# Fitting a nanobody to major sperm protein

A surface made of loops and short stretches of strand poses a chemical problem. Aliphatic side chains lie among hydroxyls, amides and exposed backbone, and a binder must cover the nonpolar groups without stranding the polar ones away from water. The target here, major sperm protein from nematodes of the order Rhabditida, presents such a surface to a nanobody.

Target sequence: MADAPPPEAAGAPPPDAAGGQAVLSIDPPVACVPASGGQSVHQVTNPTGLRLAFKVKSTNNNDYRLKPVYGIVEPSSATAIEITRSAGPPKEDKFVILFKEAPPNSDPATLFKDGTAIGEINLPVNAQ

Starting nanobody: QVQLQESGGGLVQAGGSLRLSCAASGSVISDYTVDWDRQAPGKQRELVATILPNGVALYADSVKGRFTISRDNAKNTVYLQMNSLKPEDTAVYYCNAKLWRGPKPVEDYWGQGTQVTVSS

Predicted starting complex, target first:
Amino acid sequence: MADAPPPEAAGAPPPDAAGGQAVLSIDPPVACVPASGGQSVHQVTNPTGLRLAFKVKSTNNNDYRLKPVYGIVEPSSATAIEITRSAGPPKEDKFVILFKEAPPNSDPATLFKDGTAIGEINLPVNAQ
Amino acid sequence: QVQLQESGGGLVQAGGSLRLSCAASGSVISDYTVDWDRQAPGKQRELVATILPNGVALYADSVKGRFTISRDNAKNTVYLQMNSLKPEDTAVYYCNAKLWRGPKPVEDYWGQGTQVTVSS
């Protein structure tokens, strides 16, 4: 297994027991999808007054489609992430949601090109 | 119900320091996200700093390195330490406490504000 955090995320955030000292929260906190294929939808909540950008990474890009891969969570707001799994053998996978401050009128995809983030959340995936 | 009372504002010379307090009563705010906002005359209210229940703090770029937000749950109080103050920090400072039980806050309380004036 390769290291779950990507090498591009220079200055990786400190780990913790429940997904780090996360700023963003995600609900449901586990993605449960059938191994035969299915969809899981998660709310990502930003409880702060800061505009935050996020990037979703997968340990398994072959079996999952993510929508969106990049996004913004406005201050004191939430947004949805949809995970769609194609059929395949049951596995344990995870998604890593990196986040950082987003200046006004910024493009989240561009913001992550420098490989920086201020934190991350893990979203475990249970495909049965 | 939560009541929030700001204190610690006043007049200070540029380069000086102030410590603002946001004391909560009525209920414990240890599980709340607490923000300090400010509003200068003729300007829109803006976020200064935020502290989450887990202790993580975030700051607006204009105050990074100069301001520190902290919480003392035993005193049911959140602080804003303001160092290296500039005339552009002159504003009314408000504290805001929100309780999050999902994608929307279920409780949202504001203090009445405290004036900070930084003279040149």

Every structure and every effect on binding described here comes from computation, not experiment. Residues are numbered sequentially along each chain, not by an antibody convention. Each mutant is made from, and compared with, the current lead, which at first is the starting nanobody.

## The three binding loops

The first mutant combines S30D, T33V, K98Y and W100F. In the binder's CDR3 loop, Trp100 rests against target Thr45, Pro47 and Ser76, and Lys98 grazes target Ser76. In CDR1, Thr33 grazes target Pro47, while Ser30 has no lasting contact. The prediction is a far worse binder. No reliable pose emerges, and the loss cannot be assigned to any one mutation.

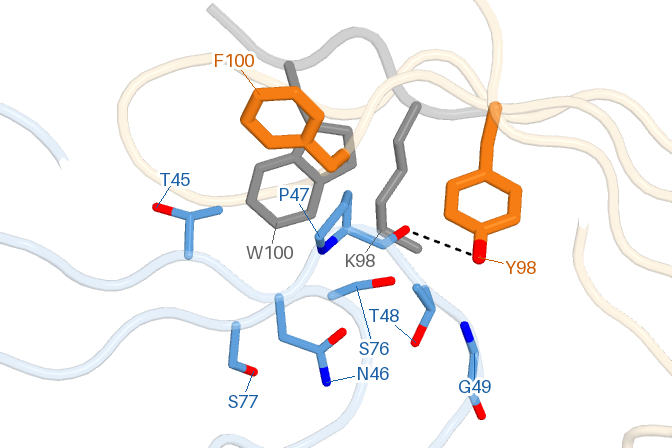
W100F and K98Y near target Thr45, Pro47 and Ser76, with old side chains in gray, new ones in orange and target residues in blue. Each close-up shows one of several predicted models, with close polar atoms joined by dashes; a bond that most other predictions lack is treated as absent in the text.

The next mutant carries T33V, T50G, N54Y and P103V. In CDR2, Thr50 lies against target Thr48, and Asn54 hydrogen-bonds to the backbone of target Ala22. Binder Thr33 and Pro103 touch the target only lightly. Relative to the current lead, this mutant is predicted to bind worse, and its placement is uncertain. Removing a packing side chain or disturbing a hydrogen bond could be responsible, but the effects are not separated.

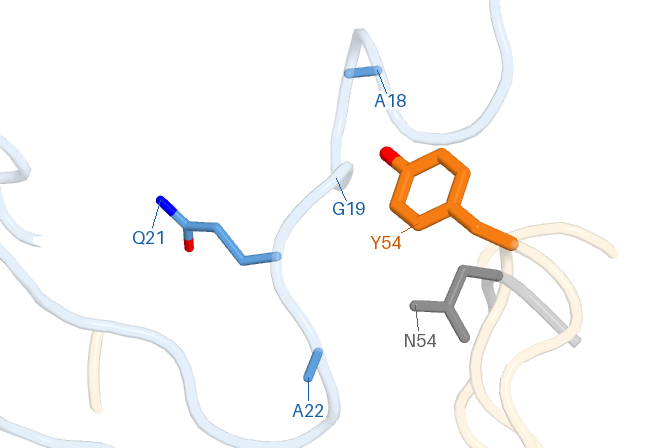
N54Y beside target Ala18, Gly19, Gln21 and Ala22.

V56L alone lengthens a CDR2 side chain that sits against target Gln21 and Val23. Predicted affinity is severely compromised. The model settles on no clear pose, but one possibility is that the extra nonpolar bulk fits poorly against this target loop.

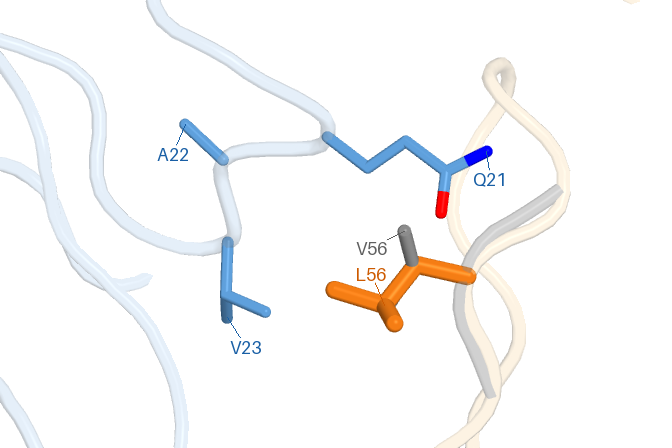
V56L laid onto the earlier pose, beside target Gln21, Ala22 and Val23.

D35Y, L58V, K98Q and P103S come together. Binder Leu58 nestles among target Val23, Leu50 and Ile118. The other residues only brush the target: Asp35 at its Gly49, Lys98 at its Ser76, and Pro103 at its Thr45, Ser77 and Ala78. With these mutations, modelled binding gets much worse, and no dependable pose remains. Shortening residue 58 may leave a hydrophobic gap, although any of the other changes could contribute. The starting nanobody remains the current lead.

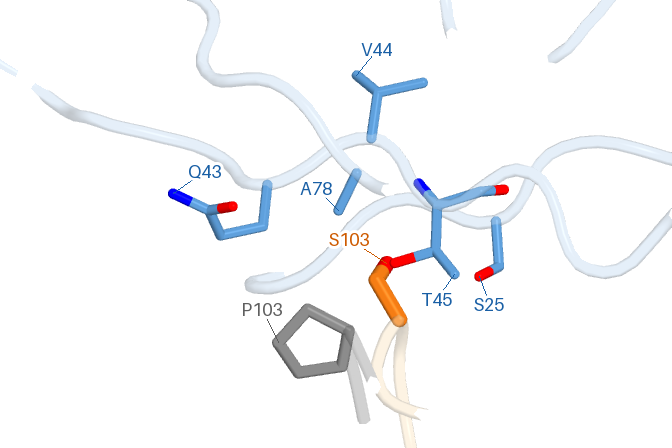
P103S laid onto the earlier pose, near target Gln43, Thr45 and Ala78.

## CDR2 and its flank

Y59Q replaces a binder tyrosine that only skims target Leu50 and Glu101. When it is introduced, predicted binding improves, and this mutant becomes the current lead. Gln59 itself makes only glancing contact with target Glu101, but the pose shifts. Binder Asp61 now lies against that glutamate and hydrogen-bonds to it through its own backbone, while binder Lys64 loses its salt bridge to it. The benefit therefore seems indirect, perhaps because removing the ring lets the nanobody settle differently.

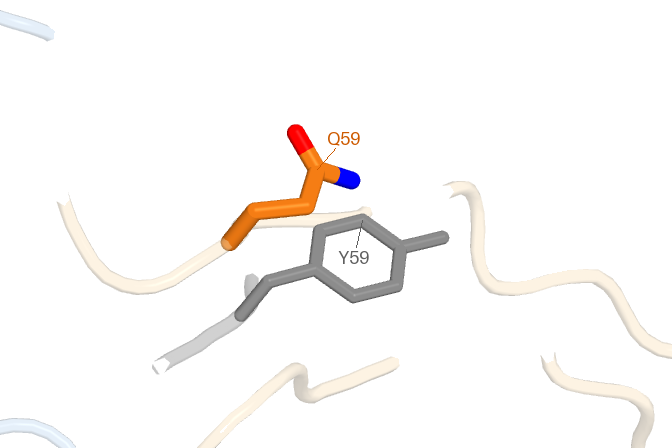
Y59Q, with no target residue close enough to be drawn.

L52I, N54Y, K98S and G102M are then made together. Binder Leu52 contacts target Val23 and Thr48, and binder Asn54 bonds to the backbone of target Ala22. In CDR3, Lys98 now leans on target Ser76, and Gly102 just reaches target Thr45. The set is predicted to make the nanobody bind far worse. Without a trustworthy pose, the cause stays open. Both mutants containing N54Y have lost ground, but neither isolates it.

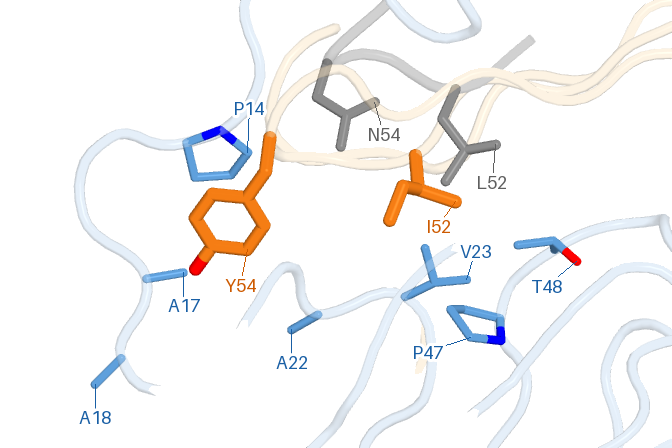
N54Y and L52I near target Ala22, Val23, Pro47 and Thr48.

V56L returns, now on the Y59Q background, where binder Val56 rests on target Gln21. The computed result is a worse binder. Leu56 reaches target Gln21, Ala22 and Val23, but binder Asn54 loses its hydrogen bond to the backbone of target Ala22. Leucine plausibly displaces a polar interaction that it cannot replace, so broader contact need not mean a better interface.

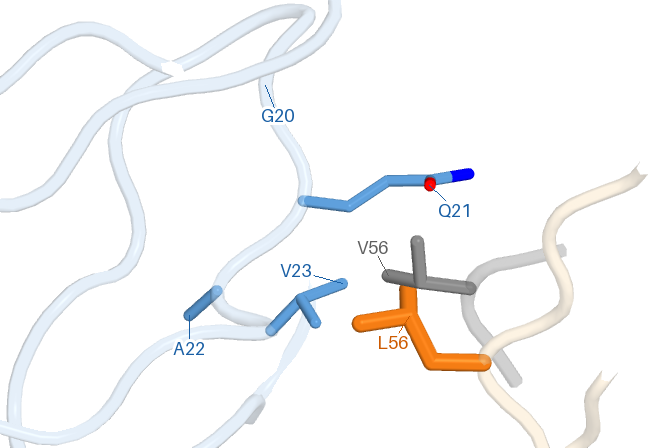
V56L among target Gly20, Gln21, Ala22 and Val23.

## The target's aliphatic patch

L58A trims the binder leucine that meets target Val23, Leu50 and Ile118. Relative to the current lead, it is expected to bind far worse. No pose can be assigned with confidence, but a methyl group is probably too short to cover these nonpolar side chains.

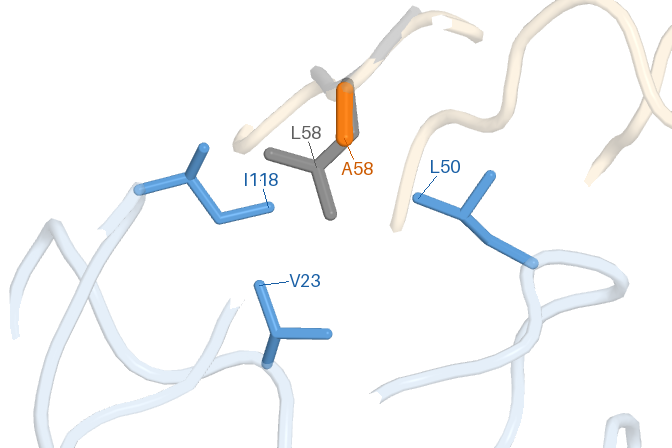
L58A laid onto the earlier pose, facing target Val23, Leu50 and Ile118.

L58F offers the same patch an aromatic ring in place of leucine. Predicted affinity is badly compromised, again with no settled pose. Hydrophobicity alone appears insufficient, since a broad, rigid ring may not fit where a branched aliphatic chain does. The current lead still carries only Y59Q.

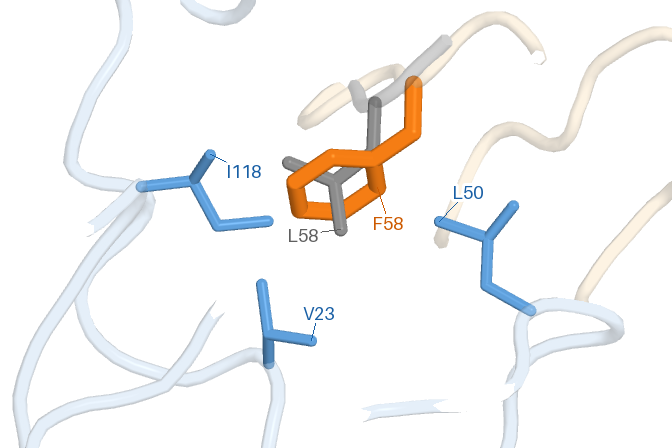
L58F facing target Val23, Leu50 and Ile118.

## CDR3 and the target's Pro47

W100F is now made alone. Binder Trp100 covers target Thr45, Pro47 and Ser76 and hydrogen-bonds to the proline's backbone. Here modelled binding gets better, and W100F joins Y59Q in the current lead. Phe100 keeps contact with target Pro47 and Ser76 but gives up Thr45 and the hydrogen bond. In the shifted pose, binder Thr33 bonds to the proline's backbone, and binder Leu52 moves against that proline too. The smaller ring may let its neighbors close in. The first mutant also contained W100F, which shows how a group of mutations can conceal a useful member.

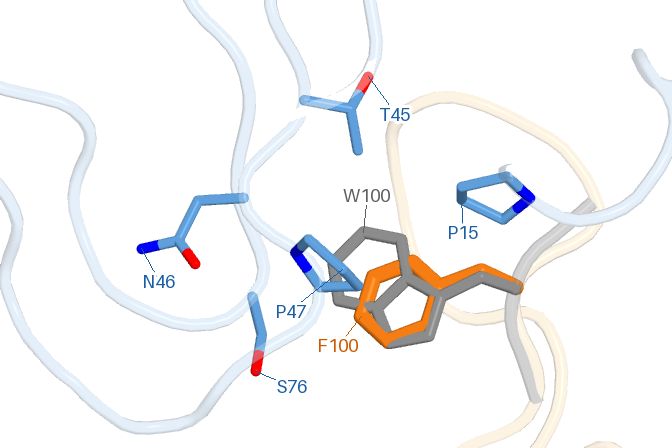
W100F near target Thr45, Pro47 and Ser76, with the old binder laid onto the new pose.

The next mutant combines V28T, A57T, F100W and E107G. Of the binder residues replaced, only Phe100 has steady contacts, with target Pro47 and Ser76. When these mutations enter the current lead, predicted binding is greatly weakened. The pose shifts, and Trp100 spreads over target Thr45, Asn46, Pro47 and Ser76. It regains its bond to the proline's backbone as binder Thr33 loses its own. This reversal makes tryptophan a reasonable suspect, although the other mutations could alter loop shape without touching the target.

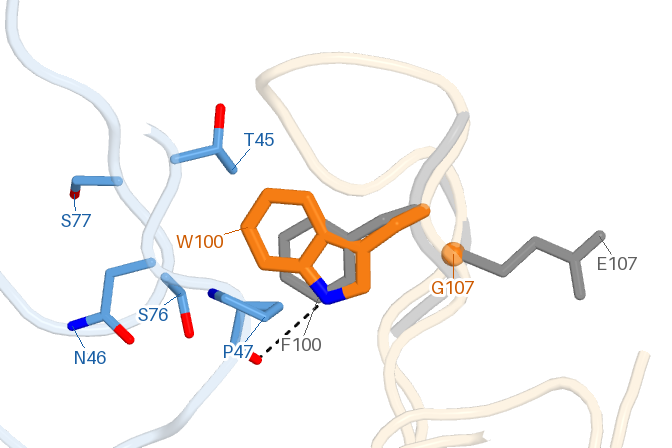
F100W and E107G with target Thr45, Asn46, Pro47 and Ser76, the old binder laid onto the new pose.

E107L exchanges a CDR3 glutamate that has no stable target contact for a nonpolar residue. By prediction, the nanobody binds about as before, and the mutation is not kept. The pose moves, but Leu107 also finds no partner, so its hydrophobic surface probably goes unused.

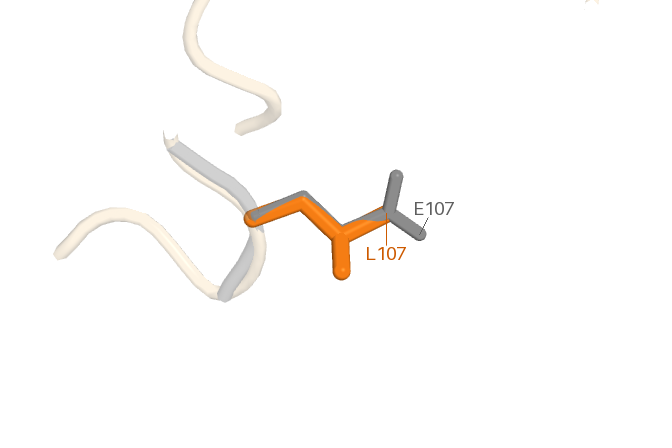
E107L with the old binder laid onto the new pose and no target residue near enough to draw.

R101K alters another CDR3 residue with no persistent contact. No appreciable change in binding is predicted, and Arg101 stays. Lysine preserves the positive charge and likewise remains unengaged, which would account for the result.

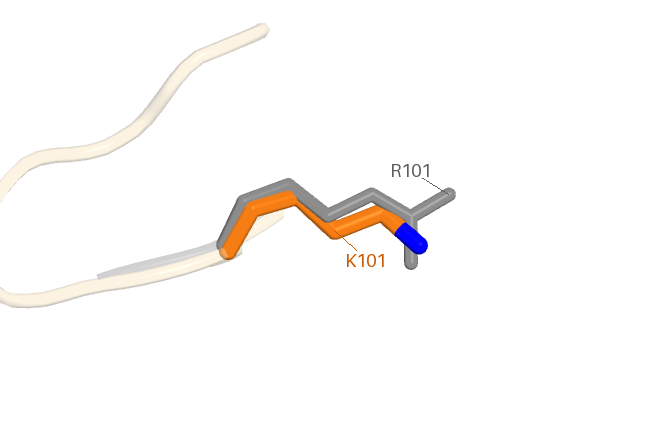
R101K with the old binder laid onto the new pose and no target residue within drawing range.

V106T swaps a methyl group for a hydroxyl on binder Val106, which also lacks a steady partner. Relative to the current lead, the mutant is expected to bind about the same, and it is not carried forward. Thr106 makes no lasting contact either, so the target presumably has little opportunity to sense the added polarity.

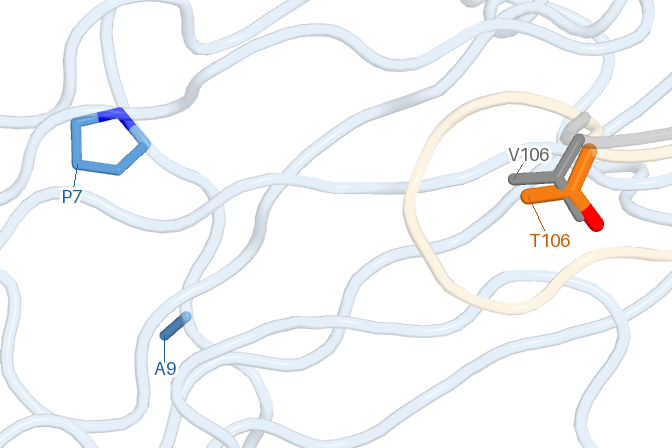
V106T with target Pro7 and Ala9.

F100R replaces the binder ring that lies on target Pro47 and Ser76. Computed affinity is sharply compromised, and the pose becomes uncertain. Aromatic faces pack well against proline, whereas arginine is flexible and costly to remove from water. Together with the tryptophan comparison, this suggests a preference for a compact, uncharged ring.

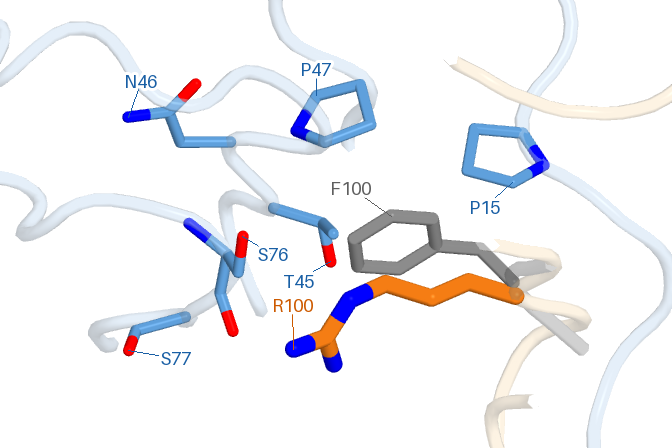
F100R laid onto the earlier pose, near target Thr45, Pro47 and Ser76.

## CDR2 and the target's backbone

T33V, V56N, L58I and D108Q are made together. Binder Thr33 bonds to the backbone of target Pro47, and binder Val56 touches target Gln21. Binder Leu58 covers the aliphatic patch, while Asp108 has no steady contact. With this combination, predicted binding gets better, and all four mutations pass into the current lead.

In the shifted pose, Val33 rests against target Pro47. Asn56 keeps the contact with target Gln21 and hydrogen-bonds to the backbone of target Ala22, which a leucine side chain cannot do. Ile58 retains target Val23, Leu50 and Ile118 and adds Thr48 and Phe99, while Gln108 stays unengaged.

Elsewhere, binder Thr50 and Lys98 gain hydrogen bonds to the backbones of target Gly49 and Pro47, respectively, and the backbone of binder Ala57 bonds to target Gln21. Binder Asp35 loses a bond to the backbone of target Gly49, and Lys98 stops packing against target Ser76. Fuller coverage of the patch and better polar pairing are likely explanations, but no single mutation can take the credit.

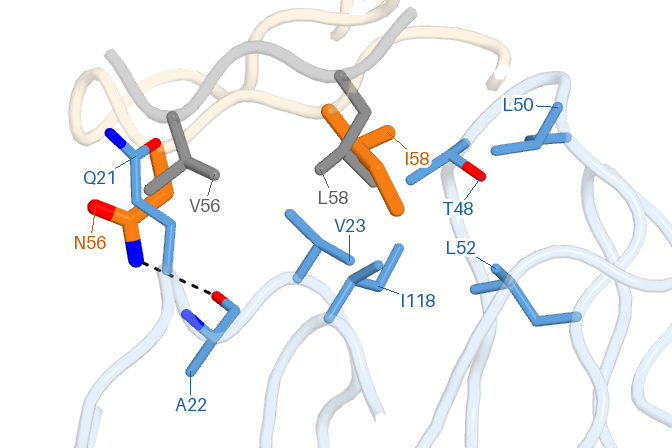
L58I and V56N among target Gln21, Ala22, Val23, Thr48, Leu50 and Ile118.

I58N puts an amide in place of the binder isoleucine that contacts target Val23, Thr48, Leu50, Phe99 and Ile118. When it is introduced, modelled binding is greatly weakened, and no convincing pose is found. Asparagine would probably shed water here without finding enough hydrogen-bond partners in return.

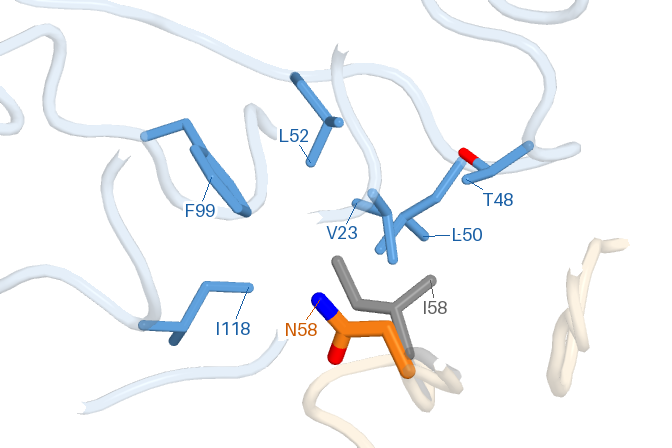
I58N laid onto the earlier pose, among target Val23, Leu50, Phe99 and Ile118.

G55N adds a side chain to a CDR2 glycine that only grazes target Gln21. The nanobody is predicted to bind essentially no differently, so Gly55 stays. Asn55 makes no steady target contact and probably remains in solvent.

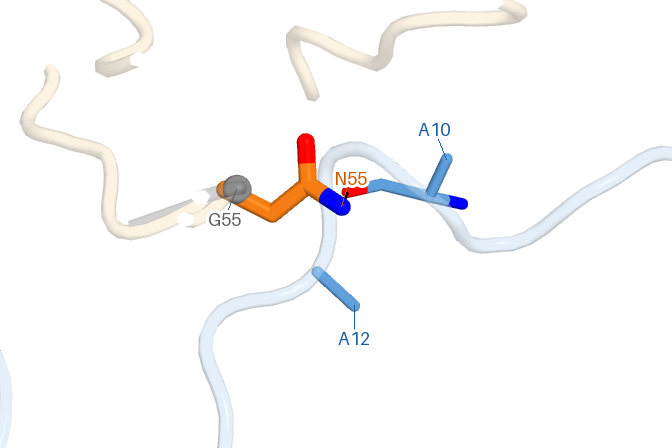
G55N with target Ala10 and Ala12, the old binder laid onto the new pose.

## The whole interface

The best design overall carries T33V, V56N, L58I, Y59Q, W100F and D108Q. It is predicted to bind far better than the starting nanobody, and its interface is modelled with confidence.

Final nanobody: QVQLQESGGGLVQAGGSLRLSCAASGSVISDYVVDWDRQAPGKQRELVATILPNGNAIQADSVKGRFTISRDNAKNTVYLQMNSLKPEDTAVYYCNAKLFRGPKPVEQYWGQGTQVTVSS

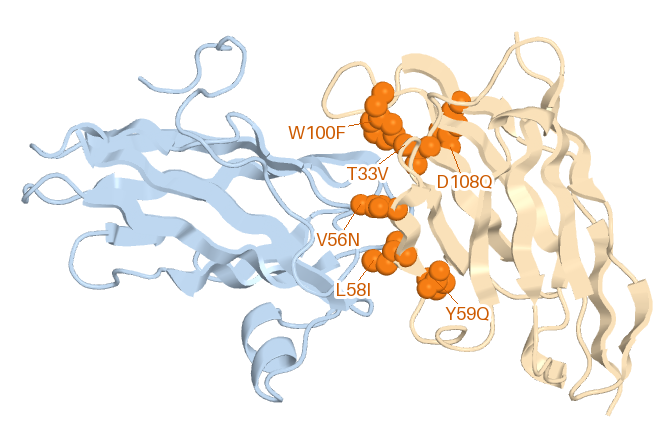
The final complex, with the target in pale blue, the binder in pale orange and side chains that differ from the start as orange spheres.

The predictions favor a binder anchored at positions 58 and 100. Position 58 calls for isoleucine or leucine against target Val23, Leu50 and Ile118. Position 100 does best with phenylalanine over target Pro47 and Ser76, with tryptophan less suitable. In the final model, binder Val33 and Leu52 also pack against that proline, and framework Leu47 covers target Gly49 and Leu50.

Around these nonpolar contacts, the favored design pairs polar side chains with the target's backbone, using binder Thr50, Asn56 and Lys98, although their individual contributions are untested. Glutamine is preferred to tyrosine at binder position 59, apparently through its effect on the pose. The single mutations tried at binder positions 55, 101, 106 and 107 make little predicted difference.

The predictions argue against leucine at binder position 56, arginine at 100, and a very small, aromatic or polar side chain at 58. They favor nonpolar side chains of closely matched size, bordered by groups that can hydrogen-bond to the target's loops.